A nanobody against Bacillus subtilis YmxH

The surface that this nanobody covers on YmxH, an uncharacterized protein of Bacillus subtilis, is made of strands and their adjoining loops, with aliphatic side chains lying among polar and charged ones. Every structure described here is computed, and every verdict on binding is a prediction drawn from a modeled interface, with nothing measured.

The target, which may be one domain of the protein: MRLSELSGKEIVDIKRAERLGVLGQTDLEINEQDGQITALLIPTVKWFGLRKQGHDIRVPWHHIQKIGSDMIILDVPEEMPPRQE

The starting nanobody: QVQLQESGGGLVQPGGSLRLSCAASGFTGNIYLDYWVRQAPEKGLEWVSTITVRGGKIYYKESVKGRFTVSRDNAKNTLYLQMNSLKPEDAAQYYCATLEEDPSDSFRNYRGQGTQVTVSS

Structure prediction before any mutation:
């Protein structure tokens, strides 16, 4: 699977089985010392309760539970409150 | 085709217990996870608990942790919610729900008709 193929998939939080939005362009976080992918960086999308500031949301790579043909199922940490303006 | 049937609701006193059941049938794909949501009058749906079929992961809303236990009988496709130490704020219509994964890795979401839990002092 290519990174660009993640675009257009629906994002679902496994804990709440709740639709969070549709993934747009994505980026990766890479550890420069060993080349390992450490996180998925999700640009500004409308996420219920996750962010209001337009910052990238960092999802640690091991928090991705399933990448399906139409959905990405994430385990979203509850200690990541949205930034309010 | 797909059917989710909740049962086990009723009237209990504060501190009492109930066990909810959800019998599932009619799926053509695999159940990926099951979850419980609830709705009190004039309130929105509130997530309660999730259990995955593969991997055995279980999640609870913080306010029910330690009082509620979700479980699943995979052979019967039956979901359970054991509710102990019930409080008035737990009174709601309880719905079971299922996320089905079909052979093409597409997902479908289903919700039952609900069962009423009433807690009266």
């Amino acid at each position: 699977m290519r990174l660009s193929e993640l675009s257009g998939k629906e994002i679902v939080d496994i804990k709440r089985a709740e639709r969070l939005g549709v993934l747009g362009q994505t980026d990766l976080e890479i550890n420069e010392q060993d080349g390992q992918i450490t996180a998925l960086l999700i640009p500004t999308v409308k996420w219920f309760g996750l962010r209001k500031q337009g910052h990238d949301i960092r999802v640690p790579w091991h928090h991705i539970q399933k990448i399906g043909s139409d959905m990405i199922i994430l385990d979203v940490p509850e200690e990541m409150p949205p930034r309010q303006e | 085709q797909v059917q989710l049937q909740e049962s086990g609701g009723g009237l209990v006193q504060p501190g009492g217990s109930l066990r909810l059941s959800c019998a599932a049938s009619g799926f053509t794909g695999n159940i990926y996870l099951d979850y419980w949501v609830r709705q009190a009058p004039e309130k929105g749906l509130e997530w309660v608990s999730t259990i995955t079929v593969r991997g055995g992961k279980i999640y609870y809303k913080e306010s029910v942790k330690g009082r509620f236990t979700v479980s699943r009988d995979n052979a019967k496709n039956t979901l359970y919610l054991q509710m102990n130490s019930l409080k008035p704020e737990d009174a709601a219509q309880y719905y079971c729900a299922t996320l089905e994964e079909d052979p093409s890795d597409s997902f479908r979401n289903y919700r039952g008709q609900g069962t009423q839990v009433t807690v009266s002092s």

Numbering runs sequentially along each chain and follows no antibody scheme. The target's strands contribute V12, A17, R19, Q65, K66, M71, I73 and D75, and its loops contribute I14, K15, R16, G68, S69 and D70. Each round makes replacements in the incumbent, the best nanobody so far, and is judged against it.

1. Y32→E/S106→F alters CDR1 and CDR3 of the starting design, whose placement is too uncertain to assign contacts to either old residue. Predicted binding is weaker, and the pair is dropped. The variant has no dependable pose either, so there is no structural explanation.

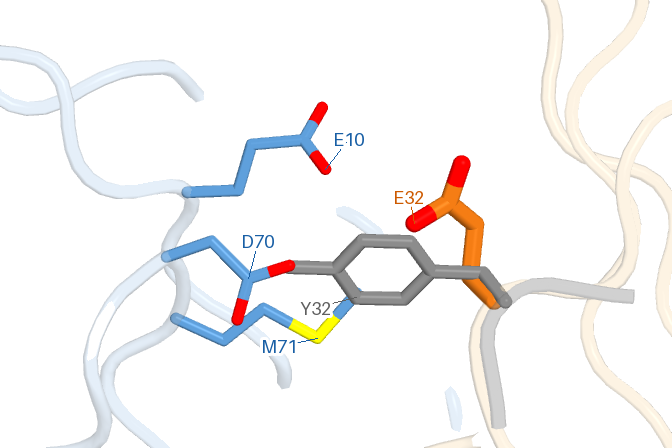
Y32→E near target E10, D70 and M71, with the old binder laid onto the new pose, the old side chain in gray, the new in orange and target residues in blue. The close-ups each come from a single predicted structure, whose polar contacts are dashed; the text follows the consensus of the predictions, so the two can differ.

2. Y32→F/D105→G removes a hydroxyl from CDR1 and a carboxylate from CDR3, again at positions with no known partners. Predicted binding hardly changes. The nanobody remains unplaced, and the starting design stays the incumbent.

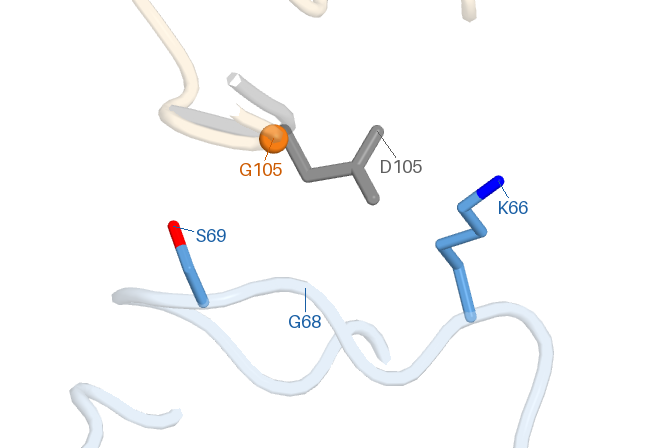
D105→G beside target K66, G68 and S69.

3. Y32→F/N109→F puts phenylalanines in CDR1 and CDR3, where the old residues have no assignable contacts. Predicted binding is stronger, and both replacements are kept. A credible pose emerges: F32 rests against target I14, K66 and I73, while F109 covers target V12, A17, R19 and M71. Each ring can bury aliphatic surface, including the hydrocarbon stem of a basic residue. Since Y32→F brought no gain in round 2, F109 is the likelier cause, although neither is tested alone.

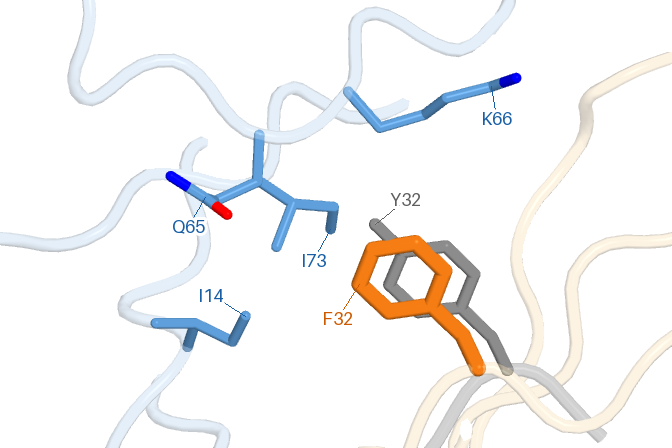
Y32→F with target I14, Q65, K66 and I73.

4. T50→E/F109→W replaces a CDR2 threonine that hydrogen-bonds to the backbone of target K15, and the ring that covers target V12, A17, R19 and M71. The result is far weaker predicted binding, and the incumbent stands. The variant cannot be placed reliably. The indole may be too large for the patch, or glutamate too long and charged for the threonine's place.

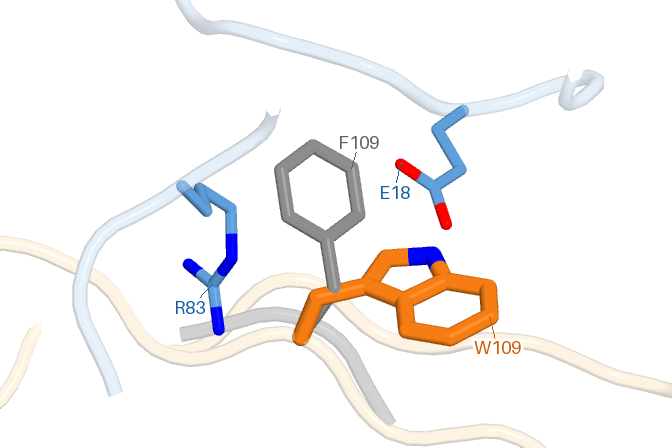
F109→W near target E18 and R83, with the old binder laid onto the new pose.

5. L33→E/Y35→F changes CDR1 residues that lie against target I14 and A17, respectively. Predicted binding is much weaker, and neither is retained. Once more no trustworthy pose results. Burying a carboxylate against isoleucine is plausibly costly, but the missing tyrosine hydroxyl could also matter.

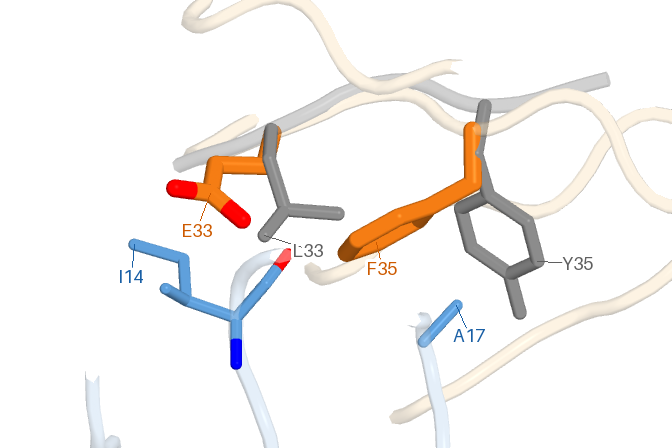
L33→E/Y35→F with target I14 and A17.

6. Y35→W/Y59→W enlarges a CDR1 ring that touches target A17 and a CDR2 ring that touches target K15. Predicted binding is about equal, so the incumbent remains. W35 spreads over target V12, I14, R16 and A17 and hydrogen-bonds to the I14 backbone, while W59 meets I14 and Q65. Binder T50 and L99 also gain contacts, but L33 leaves target I14 and framework W47 loses contacts with target K15 and R16. The gains and losses appear to cancel.

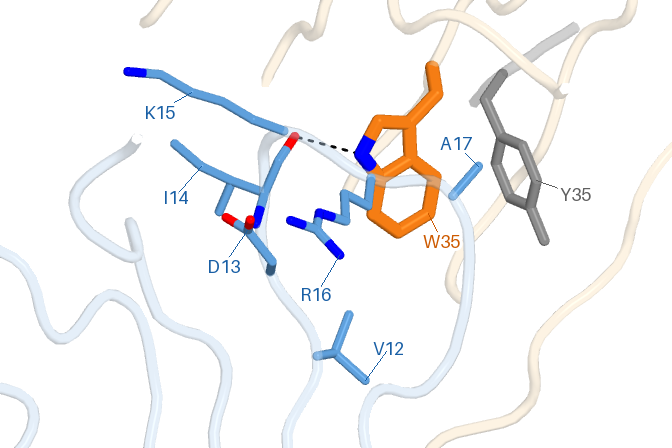
Y35→W along the target stretch from V12 to A17.

7. K57→R/S106→R replaces a CDR2 lysine salt-bridged to target D75 and a CDR3 serine that grazes target S69 and D70. Predicted binding is probably weaker, and the pair is set aside. R57 hydrogen-bonds to target Q65 instead of pairing with D75, and R106 lies against D70. Binder D105 gains a salt bridge to target K66, while F32 slips from K66 and F109 from A17. The lost ion pair or the looser aromatic packing may be responsible.

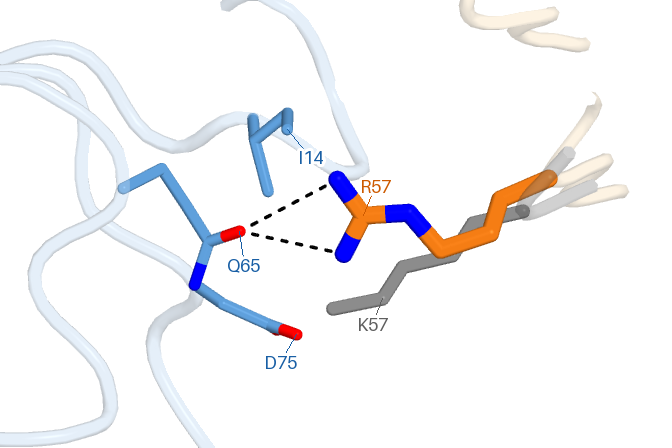
K57→R with target I14, Q65 and D75.

8. N30→S/S106→Y changes a CDR1 residue with no lasting target contact, and the same serine at the edge of target S69 and D70. Stronger predicted binding makes this variant the incumbent. S30 also finds no steady partner, whereas Y106 settles against S69 and D70, although the backbone of binder D105 loses a hydrogen bond to S69. Broader coverage of that loop may help, but an indirect effect of S30 is not excluded.

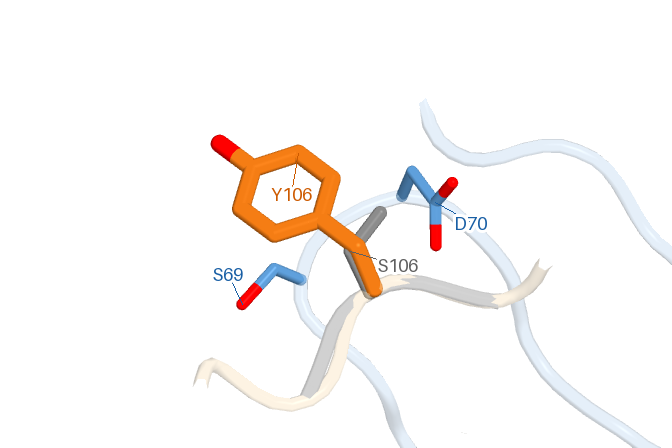
S106→Y beside target S69 and D70.

9. G55→D/K57→R alters CDR2, where the glycine has no steady partner and the lysine, in this incumbent, hydrogen-bonds to target Q65. Predicted binding is stronger, and both replacements carry forward. R57 bonds to Q65 and also forms a salt bridge with target D75, as a broad guanidinium group can, while D55 makes no consistent contact. Because R57 lacked that bridge in round 7, its value seems to depend on context, and D55 may help orient it.

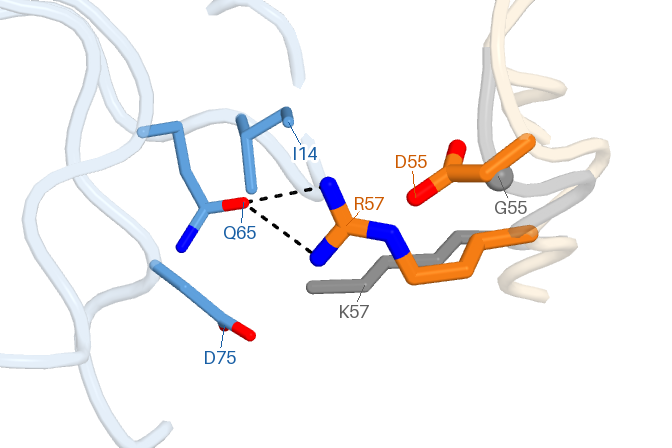
G55→D/K57→R with target I14, Q65 and D75.

10. Y106→G/F109→D replaces CDR3 rings that cover, respectively, target S69 and D70 and target V12, A17, R19 and M71. Binding is predicted to be far weaker, and the incumbent holds. G106 offers a backbone hydrogen bond to S69, and D109 only skims A17 and R19. Other contacts shift too, but the likeliest cost is the uncovered hydrophobic patch, which a short, charged side chain suits poorly.

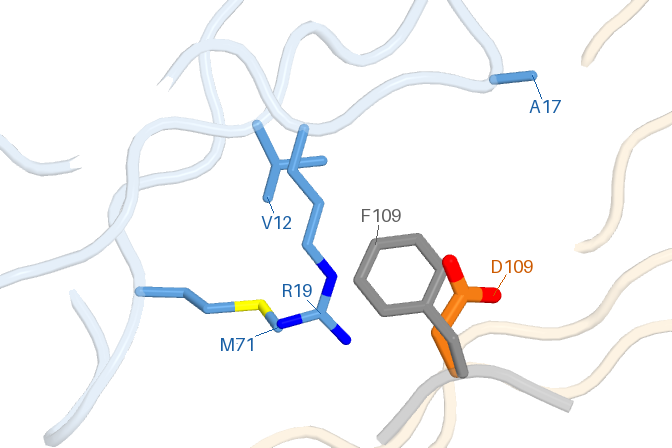
F109→D with target V12, A17, R19 and M71.

11. E101→D/F109→D shortens a CDR3 glutamate paired with target K66 and again replaces the ring over the patch around target V12 and M71. Far weaker predicted binding rules the pair out. D101 keeps its salt bridge, and D109 even forms one with target R19. With Y106 intact this time, the result points to position 109, where an ion pair apparently cannot repay the lost nonpolar packing.

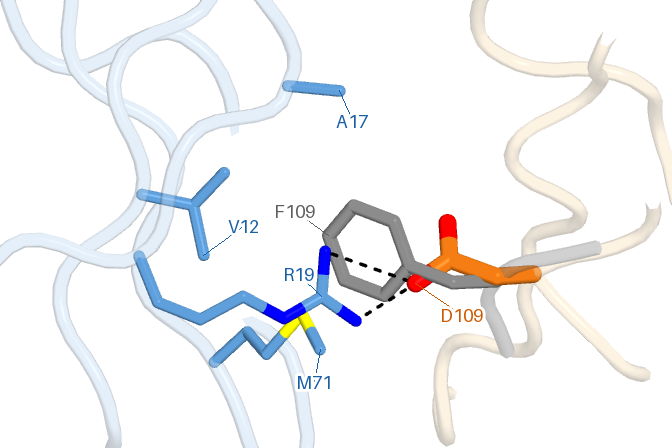
F109→D, from round 11, with target V12, A17, R19 and M71.

12. D105→G/Y106→R replaces an aspartate that pairs with target K66 and bonds backbone to backbone with target S69, and the tyrosine lying on S69 and D70. Predicted binding is essentially unchanged, and so is the incumbent. The salt bridge goes, as does the bond from binder S104 to S69, but both new residues hydrogen-bond to S69 through their backbones, and R106 touches D70. This stretch seems to rely largely on its main chain.

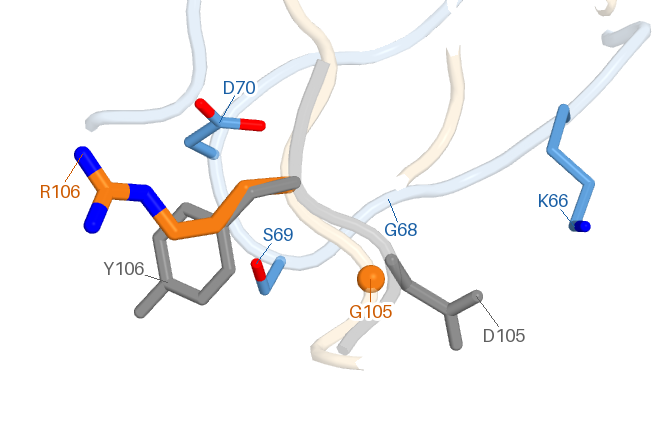
D105→G/Y106→R with target K66, G68, S69 and D70.

13. D105→G/Y106→S revisits the same neighbors of target K66, S69 and D70. No appreciable difference in predicted binding follows, and the pair is not adopted. G105 keeps the main-chain link to S69, S106 bonds to S69 through both backbone and side chain, and binder S104 again loses its bond. Polar contacts may offset the missing ring, so tyrosine appears dispensable, at least beside G105.

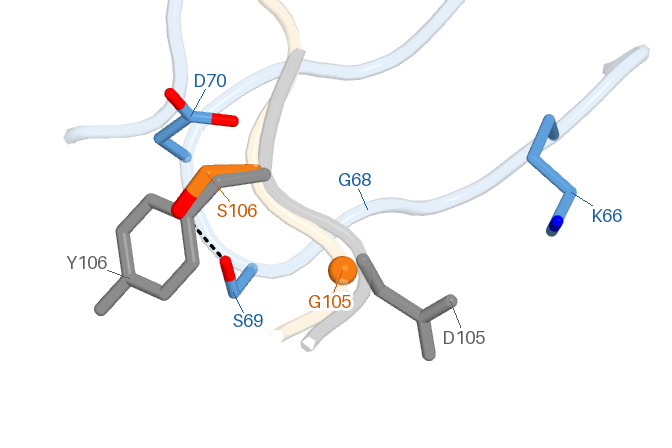
D105→G/Y106→S with target K66, G68, S69 and D70.

14. D105→G/F109→N removes the carboxylate paired with target K66 and returns the ring covering target V12, A17, R19 and M71 to the original asparagine. Predicted binding becomes far weaker, and the variant is discarded. G105 preserves the backbone bond to target S69, but N109 merely brushes A17, and binder W47 and T50 lose their bonds to the target K15 backbone. As D105→G was tolerated in earlier pairs, losing the ring is the probable cause.

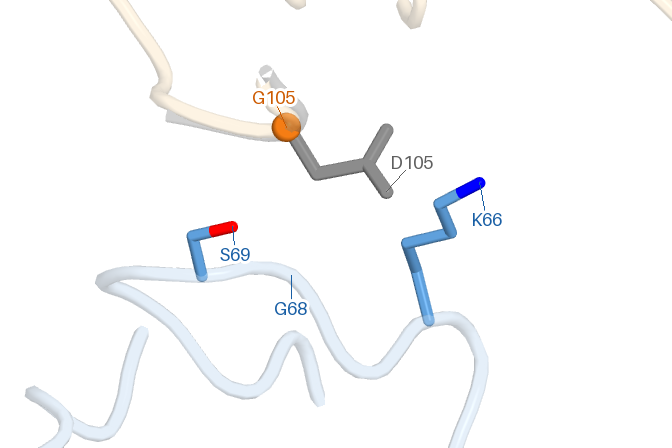
D105→G, from round 14, with target K66, G68 and S69.

15. Y59→Q/F109→Y replaces the CDR2 ring against target K15 and adds a hydroxyl to the ring on target V12, A17, R19 and M71. Predicted binding is much weaker, leaving the incumbent in place. No reliable pose is available to explain why. The hydroxyl may be unwelcome in the nonpolar patch, but the loss of Y59 could also account for the result.

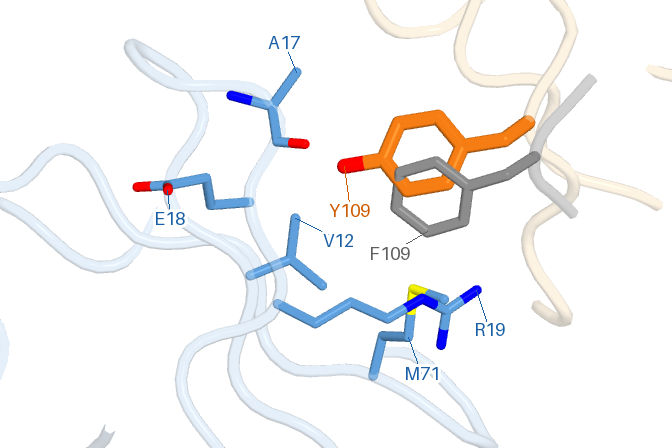
F109→Y with target V12, A17, E18, R19 and M71.

16. T52→I/S104→Y changes a CDR2 threonine touching target I14 and a CDR3 serine whose backbone bonds to target S69. Predicted binding stays about level, and neither replacement is kept. Both contacts persist, as might be expected of another branched side chain and of a main-chain bond. Framework E46 and W47 reach target E85, perhaps balancing packing lost by binder F32, L33 and F107.

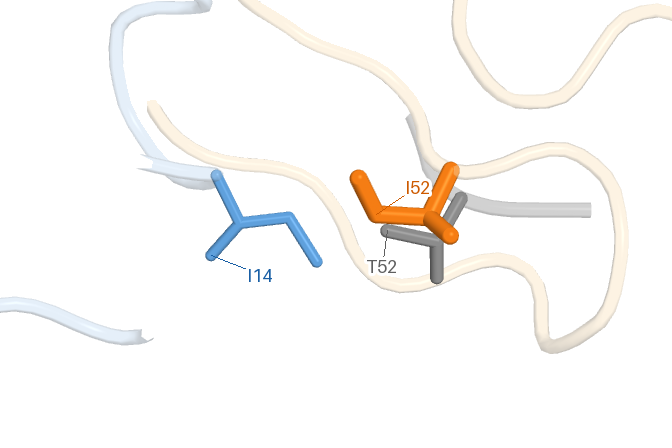
T52→I beside target I14.

The best design is the incumbent from round 9, which carries N30→S/Y32→F/G55→D/K57→R/S106→Y/N109→F. Its predicted binding is far stronger than that of the start, and its interface is modeled with moderate confidence.

Its sequence: QVQLQESGGGLVQPGGSLRLSCAASGFTGSIFLDYWVRQAPEKGLEWVSTITVRDGRIYYKESVKGRFTVSRDNAKNTLYLQMNSLKPEDAAQYYCATLEEDPSDYFRFYRGQGTQVTVSS

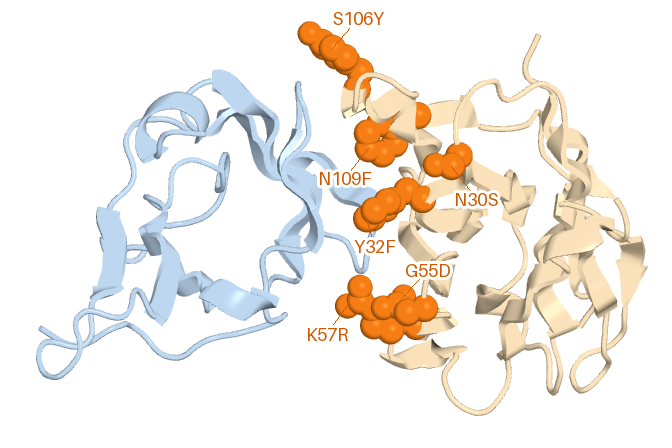
The whole final complex, with the target pale blue, the binder pale orange and the side chains that differ from the start as orange spheres.

The predictions favor, above all, a binder that covers the target's nonpolar strand surface. Phenylalanine at binder position 109 lies over target V12, A17, R19 and M71, while binder F32 and F107 meet K66 and I73. Every variant that trades F109 for aspartate, asparagine, tyrosine or tryptophan has far weaker predicted binding, although each also carries a second replacement. Along target I14 to A17, the modeled interface uses binder L33, Y35, W47, T50, T52 and Y59 for packing and for hydrogen bonds to the target backbone. Uncharged side chains are favored there: larger rings bring no net gain, and the pairs that put glutamate at 33 or 50 fare badly.

At the polar margins, the predictions favor binder R57, together with D55, for reaching target Q65 and D75, and binder E101 supplies an acidic partner for target K66. Binder positions 104 to 106 hold the target's S69 loop largely through backbone bonds and accept varied side chains, with Y106 a good but replaceable choice. The changes to avoid are new charge against the aliphatic surface and any exchange of the ring at 109, even for a salt bridge.